The target was anthranilate synthase.

Target sequence: MKVLVIDNYDSFVYNLVQYVGERGAEVEVRRNDVGIEGLKKVEADKIIISPGPGRPENAGVSEEVVKEFSCPILGVCLGHQVIGDVFGAKIGYARRLMHGKVSVIHHDSNGLLEGLENPFHATRYHSLVVCEDGFPACLQISARAEDGEIMGIRHRTLPIEGVQFHPESVLTGEGRKIIDNFLKI

Starting binder: MEEFRRIAEELEELAEDADPDLANNFLFFAFNLEVLLSRGSEAMLRAVRDNPAFQETLADARAFAERRRQ

In silico complex, binder last:
């Protein structure tokens, strides 16, 4: 199994690469400034869109990847916002700034979230969110923080899911289960 | 490591006053620094220091702090 990781300039993308590689996957990493045709040549079985700074519409090739690939896609933090933006969700301000606080995450126990504790704890570091106002019919909300903010989305028919928190971080205890569920798709 | 702790604290403080786009970047790299400070290695320290997006965010933070002071 070959997994392509789109690196949006995340300092710790290698932690994700190492975990996925420990599961026996071949991992290819490409920065977001490469062209879509070069990414198609990787012939990946699955794609992960990494966290990173900036807005989803400015995340290099990331939105094009969501539009043009048919394999399973996981979006993390910025990548979650990329998925939302591509399918017509609004990217707006969090109800309040999240700076190192632990949130309680409630979820639907499906897809990436199958078998996870409900609720579970995750740390959040963001000022931008996928907004519920005008939320597109082709997506469903899979998880929320206790303050009501959307923390997970799933496409209703395509194998595309995103999470606003960081499953790759040691600070999110259930995070490895999310990655394991993704790799089983 | 003391320097990175101070930087993380400054980024979080500045994010409270910054426009959402700057705040998002400040918080993202404050997160990177929190991870480094809790379980960091020399490899992780180099990864943060050598990330051009982190260096750009520090420059943005410095510029924002100057504007806020005026």
């Amino acid at each position: 199994m070959k997994v392509l990781v789109i690196d949006n300039y995340d300092s710790f993308v290698y932690n994700l690469v190492q975990y996925v590689g420990e599961r026996g996957a071949e991992v290819e990493v490409r920065r977001n400034d490469v062209g879509i045709e070069g990414l198609k040549k990787v012939e990946a079985d699955k794609i992960i869109i990494s966290p990173g700074p900036g807005r989803p519409e400015n995340a290099g090739v990331s939105e094009e990847v969501v539009k043009e690939f048919s394999c399973p896609i996981l979006g993390v933090c910025l990548g979650h916002q990329v998925i939302g933006d591509v399918f017509g969700a609004k990217i707006g301000y969090a109800r309040r700034l999240m700076h190192g606080k632990v949130s309680v995450i409630h979820h639907d126990s499906n897809g990436l979230l199958e078998g996870l504790e409900n609720p579970f704890h995750a740390t959040r570091y963001h000022s931008l969110v996928v907004c519920e106002d005008g939320f597109p019919a082709c997506l469903q909300i899979s998880a929320r923080a206790e303050d009501g903010e959307i923390m997970g989305i799933r496409h209703r028919t395509l194998p595309i899911e995103g999470v606003q928190f960081h499953p790759e971080s040691v600070l999110t205890g259930e995070g490895r289960k999310i990655i394991d569920n993704f790799l089983k798709i | 490591m003391e320097e990175f702790r101070r930087i993380a604290e400054e980024l979080e403080e500045l994010a409270e006053d910054a426009d959402p786009d700057l705040a998002n970047n400040f918080l993202f790299f404050a997160f990177n620094l929190e991870v480094l400070l809790s379980r960091g290695s020399e490899a992780m320290l180099r990864a943060v220091r050598d990330n051009p997006a982190f260096q750009e965010t520090l420059a943005d933070a410095r510029a924002f702090a100057e504007r806020r002071r005026q």

All structures and binding outcomes here were predicted from models of the complex, and none was measured.

Phe31→Arg, set against the starting binder as the first working design, was predicted to bind more weakly. Phe31, on the binder's second helix, had rested against the target's Tyr125, His166 and Ser169. The arginine candidate could not be placed reliably, so its contacts were unknown, but a long, charged side chain may have fitted this site poorly.

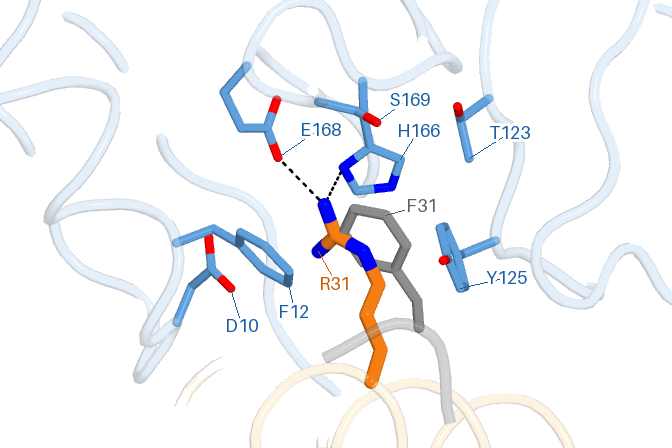
Phe31→Arg near target Tyr125, His166 and Ser169, with the old side chain gray, the new one orange and target residues blue. These views use one predicted model apiece and draw its polar contacts as dashes; the description keeps to bonds found in a majority of the models.

For predicted binding, Asn24→Gln + Leu27→Glu was highly detrimental. On the second helix, Asn24 had hydrogen-bonded to the target's Gly54 backbone and, through a backbone bond, to Ser127, while Leu27 lay against target Leu97 and His99. No dependable complex emerged. Either the longer amide or a charge in place of a hydrophobic contact could have been responsible.

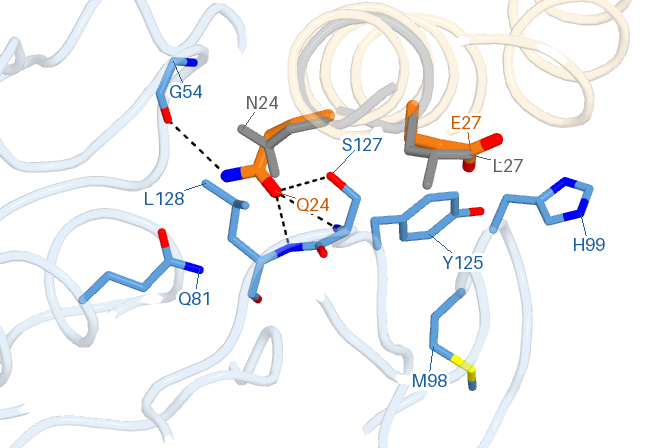
Asn24→Gln + Leu27→Glu with target Gly54, His99, Ser127 and Leu128.

The Asp21→Tyr candidate was expected to be less able to bind the target. Asp21, early in the second helix, had formed a salt bridge with the target's Arg55. A neutral tyrosine could not supply that charge pairing, a plausible reason for the loss, although the model left its placement uncertain.

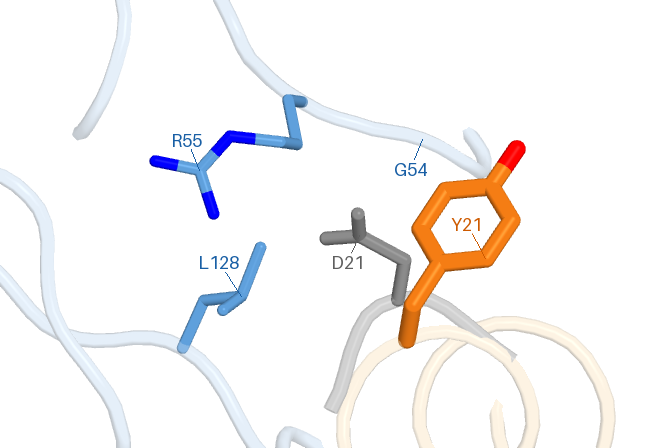
Asp21→Tyr beside target Gly54, Arg55 and Leu128.

For the binder carrying Phe31→His, modelled association was disfavored relative to the working design. Histidine kept a flat ring at the position facing target Tyr125 and His166, yet gave no trustworthy arrangement. A ring alone was apparently not enough to replace phenylalanine there.

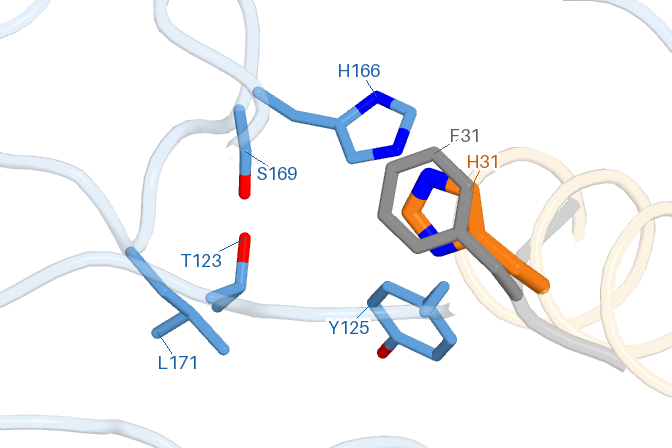
Phe31→His with target Tyr125, His166 and Ser169.

Pro20→Phe + Phe28→Tyr seemed to diminish predicted affinity. Pro20, at the start of the second helix, had touched the target's Tyr93 and made a backbone hydrogen bond with its Ser127. The binder's Phe28 had nestled against target Asp10, Pro51, Gly52 and Pro53. Both substitutions added bulk, and with the new geometry unresolved, neither could be singled out.

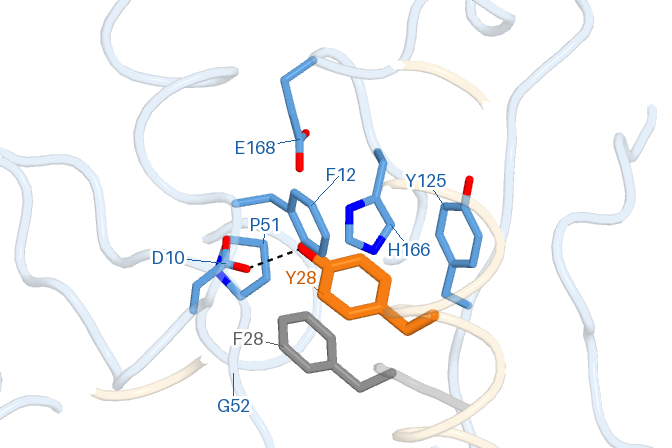
Phe28→Tyr near target Asp10, Pro51 and Gly52.

With Leu27→Ala + Asn51→Gln, the result was computed to be a far looser binder than the working design. Alanine removed most of the side chain that had met target Leu97 and His99. Asn51, in the loop before the binder's fourth helix, had hydrogen-bonded to the target's Tyr9 backbone and Ser11, and glutamine may have overreached those partners. The model offered no firm placement to separate these possibilities.

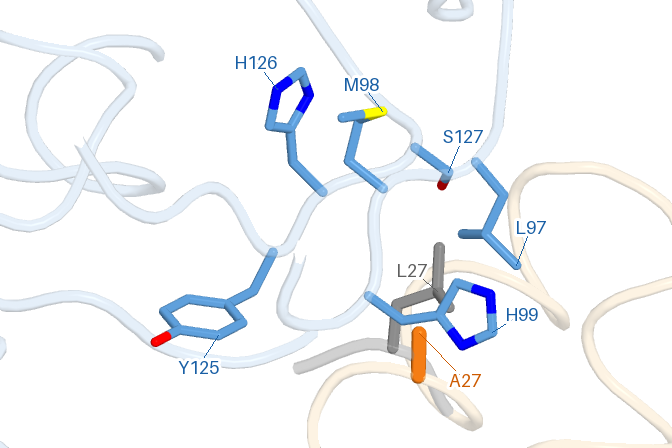
Leu27→Ala with target Leu97, His99 and Ser127.

Phe28→His was about equivalent to the working design in predicted binding. The imidazole kept phenylalanine's packing against target Asp10 and Pro51 through Pro53, and added a hydrogen bond to Asp10. The binder's Asn32 also bonded to that aspartate and its Leu36 met target Phe12, while its Arg39 lost target Val170. The extra contacts brought no clear advantage, and the starting binder remained the working design.

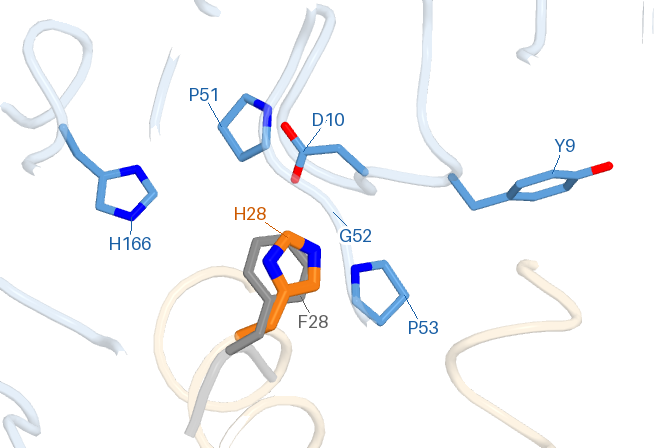
Phe28→His among target Asp10, Pro51, Gly52 and Pro53.

As far as computed binding went, Glu34→Asp + Asn51→Pro was detrimental. Glu34, on the second helix, had leaned on the target's Tyr125, and aspartate had less reach. Proline lacked the amide with which the binder's Asn51 could bond to target Tyr9 and Ser11, and it would have constrained the loop. Either might have mattered, as the candidate's position was uncertain.

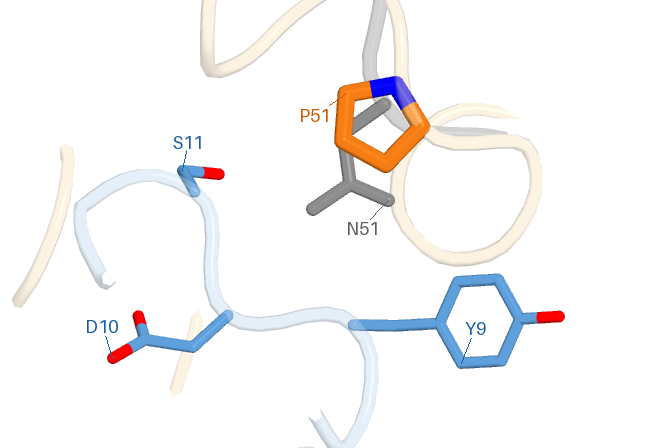
Asn51→Pro near target Tyr9, Asp10 and Ser11, with the variant laid onto the earlier design's pose.

The Ala15→Gly + Leu36→Asn candidate was predicted to be less able to bind. Ala15, on the first helix, had only grazed target Leu97, as Leu36 on the second had grazed target Phe12. Such faint contacts explained little, and no reliable complex was obtained. Glycine and asparagine both tend to form helices poorly, so the cost may have arisen within the binder.

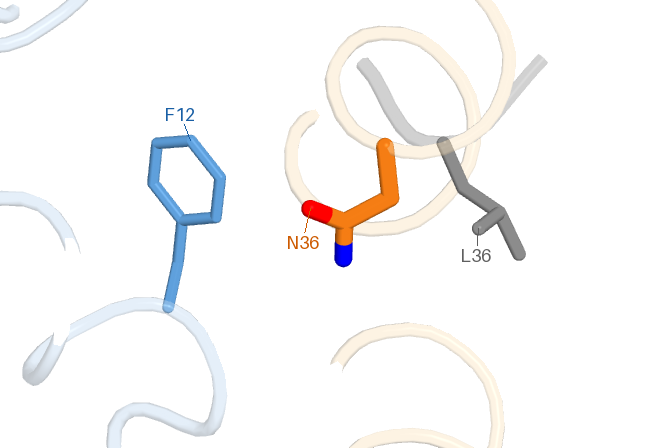
Leu36→Asn beside target Phe12.

For the binder carrying Ala23→Lys + Asn25→Ala, predicted association was strongly disfavored. On the second helix, Ala23 had just brushed the target's Leu97 and Ser127, while Asn25 had touched target Pro53 and hydrogen-bonded to the Gly54 backbone. Lysine may have crowded the interface, and alanine had no side chain able to make that bond, but the candidate's contacts could not be established.

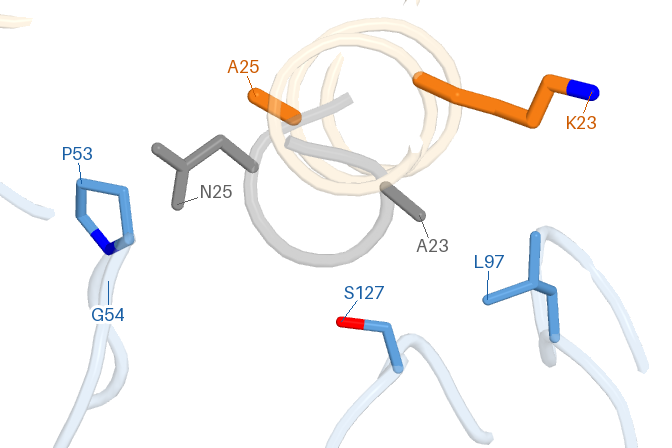
Ala23→Lys + Asn25→Ala with target Pro53, Gly54, Leu97 and Ser127.

Leu27→Phe + Phe31→Glu appeared to lower modelled affinity. The pair put a larger, stiffer side chain where leucine had met target Leu97 and His99, and a negative charge where phenylalanine had met target Tyr125 and His166. The binding geometry was unclear and the blame could not be divided. The starting binder was still the working design.

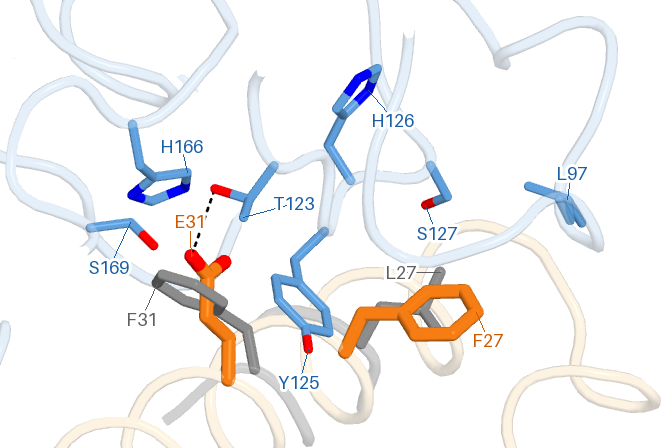
Leu27→Phe + Phe31→Glu with target Leu97, Tyr125, Ser127 and His166.

Glu34→Arg + Ala53→Lys gave what was predicted to be a tighter binder than the working design. On the fourth helix, Lys53 kept alanine's contact with target Tyr9 and also reached target Pro53, which the binder's Asn25 ceased to touch. Arg34 only skimmed target Tyr125, where glutamate had packed. Lysine's longer chain or the more positive charge may have helped, but neither substitution was tested alone. Both were carried forward.

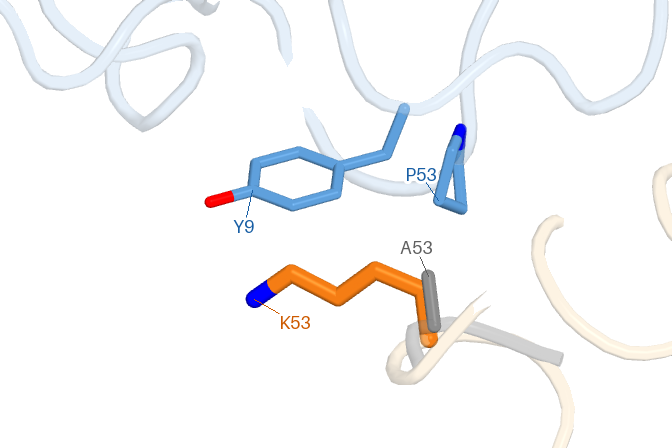
Ala53→Lys against target Tyr9 and Pro53.

Ala30→Leu, compared with this new working design, was stronger in predicted binding. Ala30, midway along the second helix, had scarcely reached the target's Tyr125, whereas leucine packed against both Tyr125 and His99. Hydrogen bonds also appeared from binder Glu12 to target His99 and from binder Asp21 to target Tyr93. Leucine probably filled spare room beside the two rings, and it was kept.

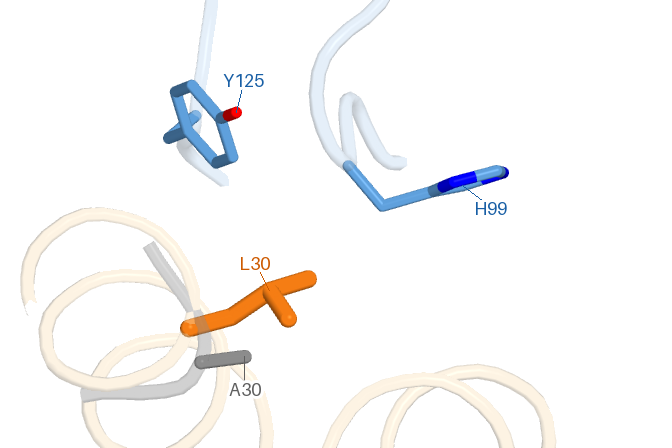
Ala30→Leu with target His99 and Tyr125.

For modelled binding, Glu16→Gln + Phe31→Gln was beneficial. Glu16, on the first helix, had hydrogen-bonded to target His99, while Gln16 only brushed it and Leu97. Gln31 still lay against target Tyr125 and His166 but no longer Ser169. These reduced contacts did not explain the gain. A neutral, flexible amide may have suited position 31 better than arginine, histidine or glutamate, though both the background and the accompanying substitution differed. The pair joined the working design.

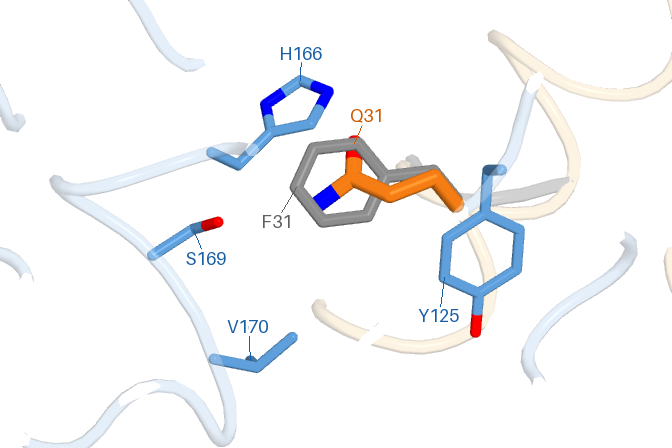
Phe31→Gln near target Tyr125, His166 and Ser169.

The Leu30→Phe + Ala43→Leu candidate was expected to be much less able to bind. Phe30 kept target Tyr125 but lost His99, and position 43, on the third helix, had no lasting target contact in either form. Hydrogen bonds from binder Asn32 to target Ser11 and from binder Arg34 to the target's His99 backbone disappeared, despite some new packing elsewhere. The ring may have displaced the helix, though an effect of Leu43 on the fold remained possible.

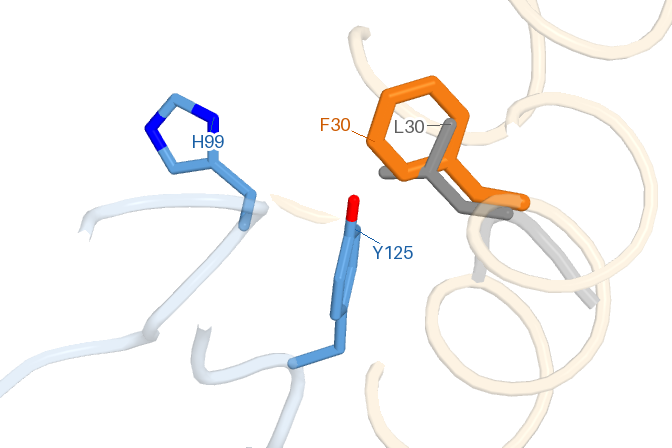
Leu30→Phe with target His99 and Tyr125.

For the binder carrying Val48→Phe, computed association was less favorable than for the working design. Val48, on the third helix, had sat against the target's Phe12, but phenylalanine met Ser11 instead. The binder's Leu27 gained a contact with target Met98. The larger side chain apparently traded a well-matched hydrophobic partner for a polar one, and valine stayed.

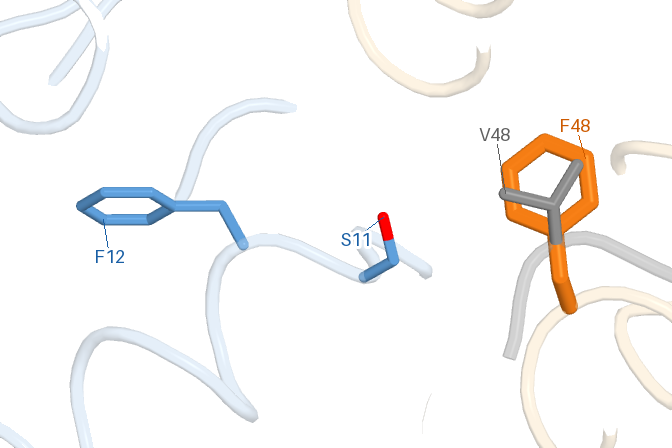
Val48→Phe near target Ser11 and Phe12.

Ala15→Trp + Arg39→Leu seemed to reduce predicted affinity sharply. Trp15 pressed on target Leu97 and His99, where alanine had made little contact, and Leu39, late in the second helix, hardly reached arginine's partner, target Val170. Despite small gains elsewhere, binder Leu27 lost target Leu97 and Ser127, and binder Leu30 lost target Tyr125. The indole may have pushed the leucines away, but the shortening at position 39 could also have contributed.

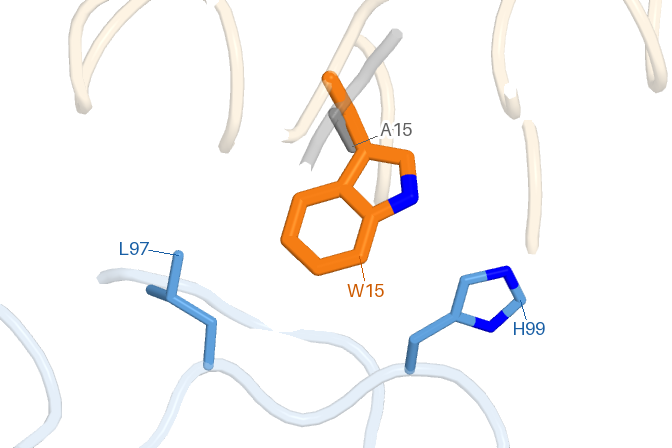
Ala15→Trp against target Leu97 and His99.

With Glu12→Gln + Leu30→Ala, the outcome was predicted to be a far looser binder than the working design. Glu12, on the first helix, had packed against and hydrogen-bonded to the target's His99, and Leu30 had spanned His99 and Tyr125. No convincing complex formed in the model. Reverting to alanine undid an earlier gain, and removing the glutamate's charge may have added to the loss.

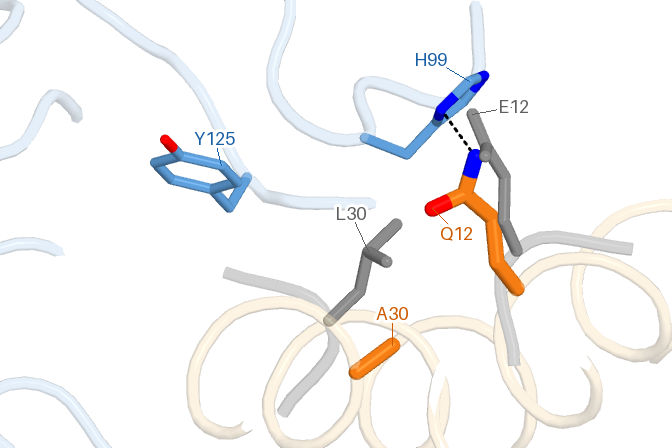
Glu12→Gln + Leu30→Ala with target His99 and Tyr125.

The best design overall carried Glu16→Gln + Ala30→Leu + Phe31→Gln + Glu34→Arg + Ala53→Lys. It was predicted to bind far better than the starting binder, with a confidently modelled interface.

Final binder: MEEFRRIAEELEELAQDADPDLANNFLFFLQNLRVLLSRGSEAMLRAVRDNPKFQETLADARAFAERRRQ

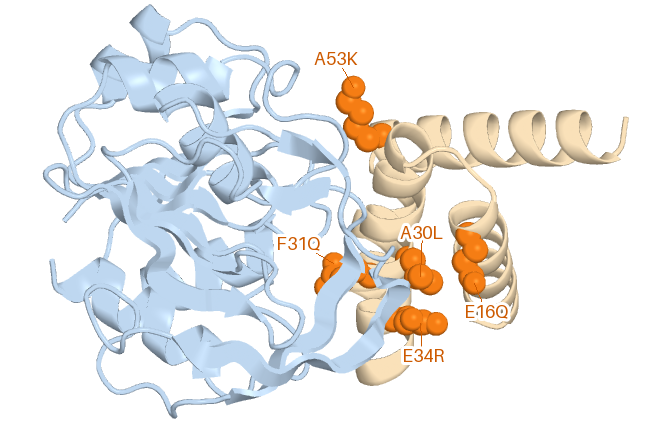
The whole final complex, with the target pale blue, the binder pale orange and the side chains that differ from the start as orange spheres.

The predictions favored an interface carried mainly by the binder's second helix. Leucines at 27 and 30 covered the target's Leu97, His99 and Tyr125, with Leu30 the only improvement shown in isolation. Position 28 accepted phenylalanine or histidine against target Pro51 through Pro53. On the binder, Val35, Met44 and a compact Val48 gathered around target Phe12, while Gln31, Arg34 and Lys53 were favored as members of pairs.

The favored polar contacts joined binder Asp21 to target Arg55, binder Glu12 to target His99, binder Asn24 and Asn25 to the target's Gly54 backbone, and binder Asn32 and Asn51 to target Ser11. The models argued against tyrosine at 21, arginine or histidine at 31, and phenylalanine at 48. Less conclusively, because the evidence came from paired substitutions, they also discouraged replacing Leu27, Asn24, Asn25 or Asn51, and placing large aromatic rings at 15 or 30.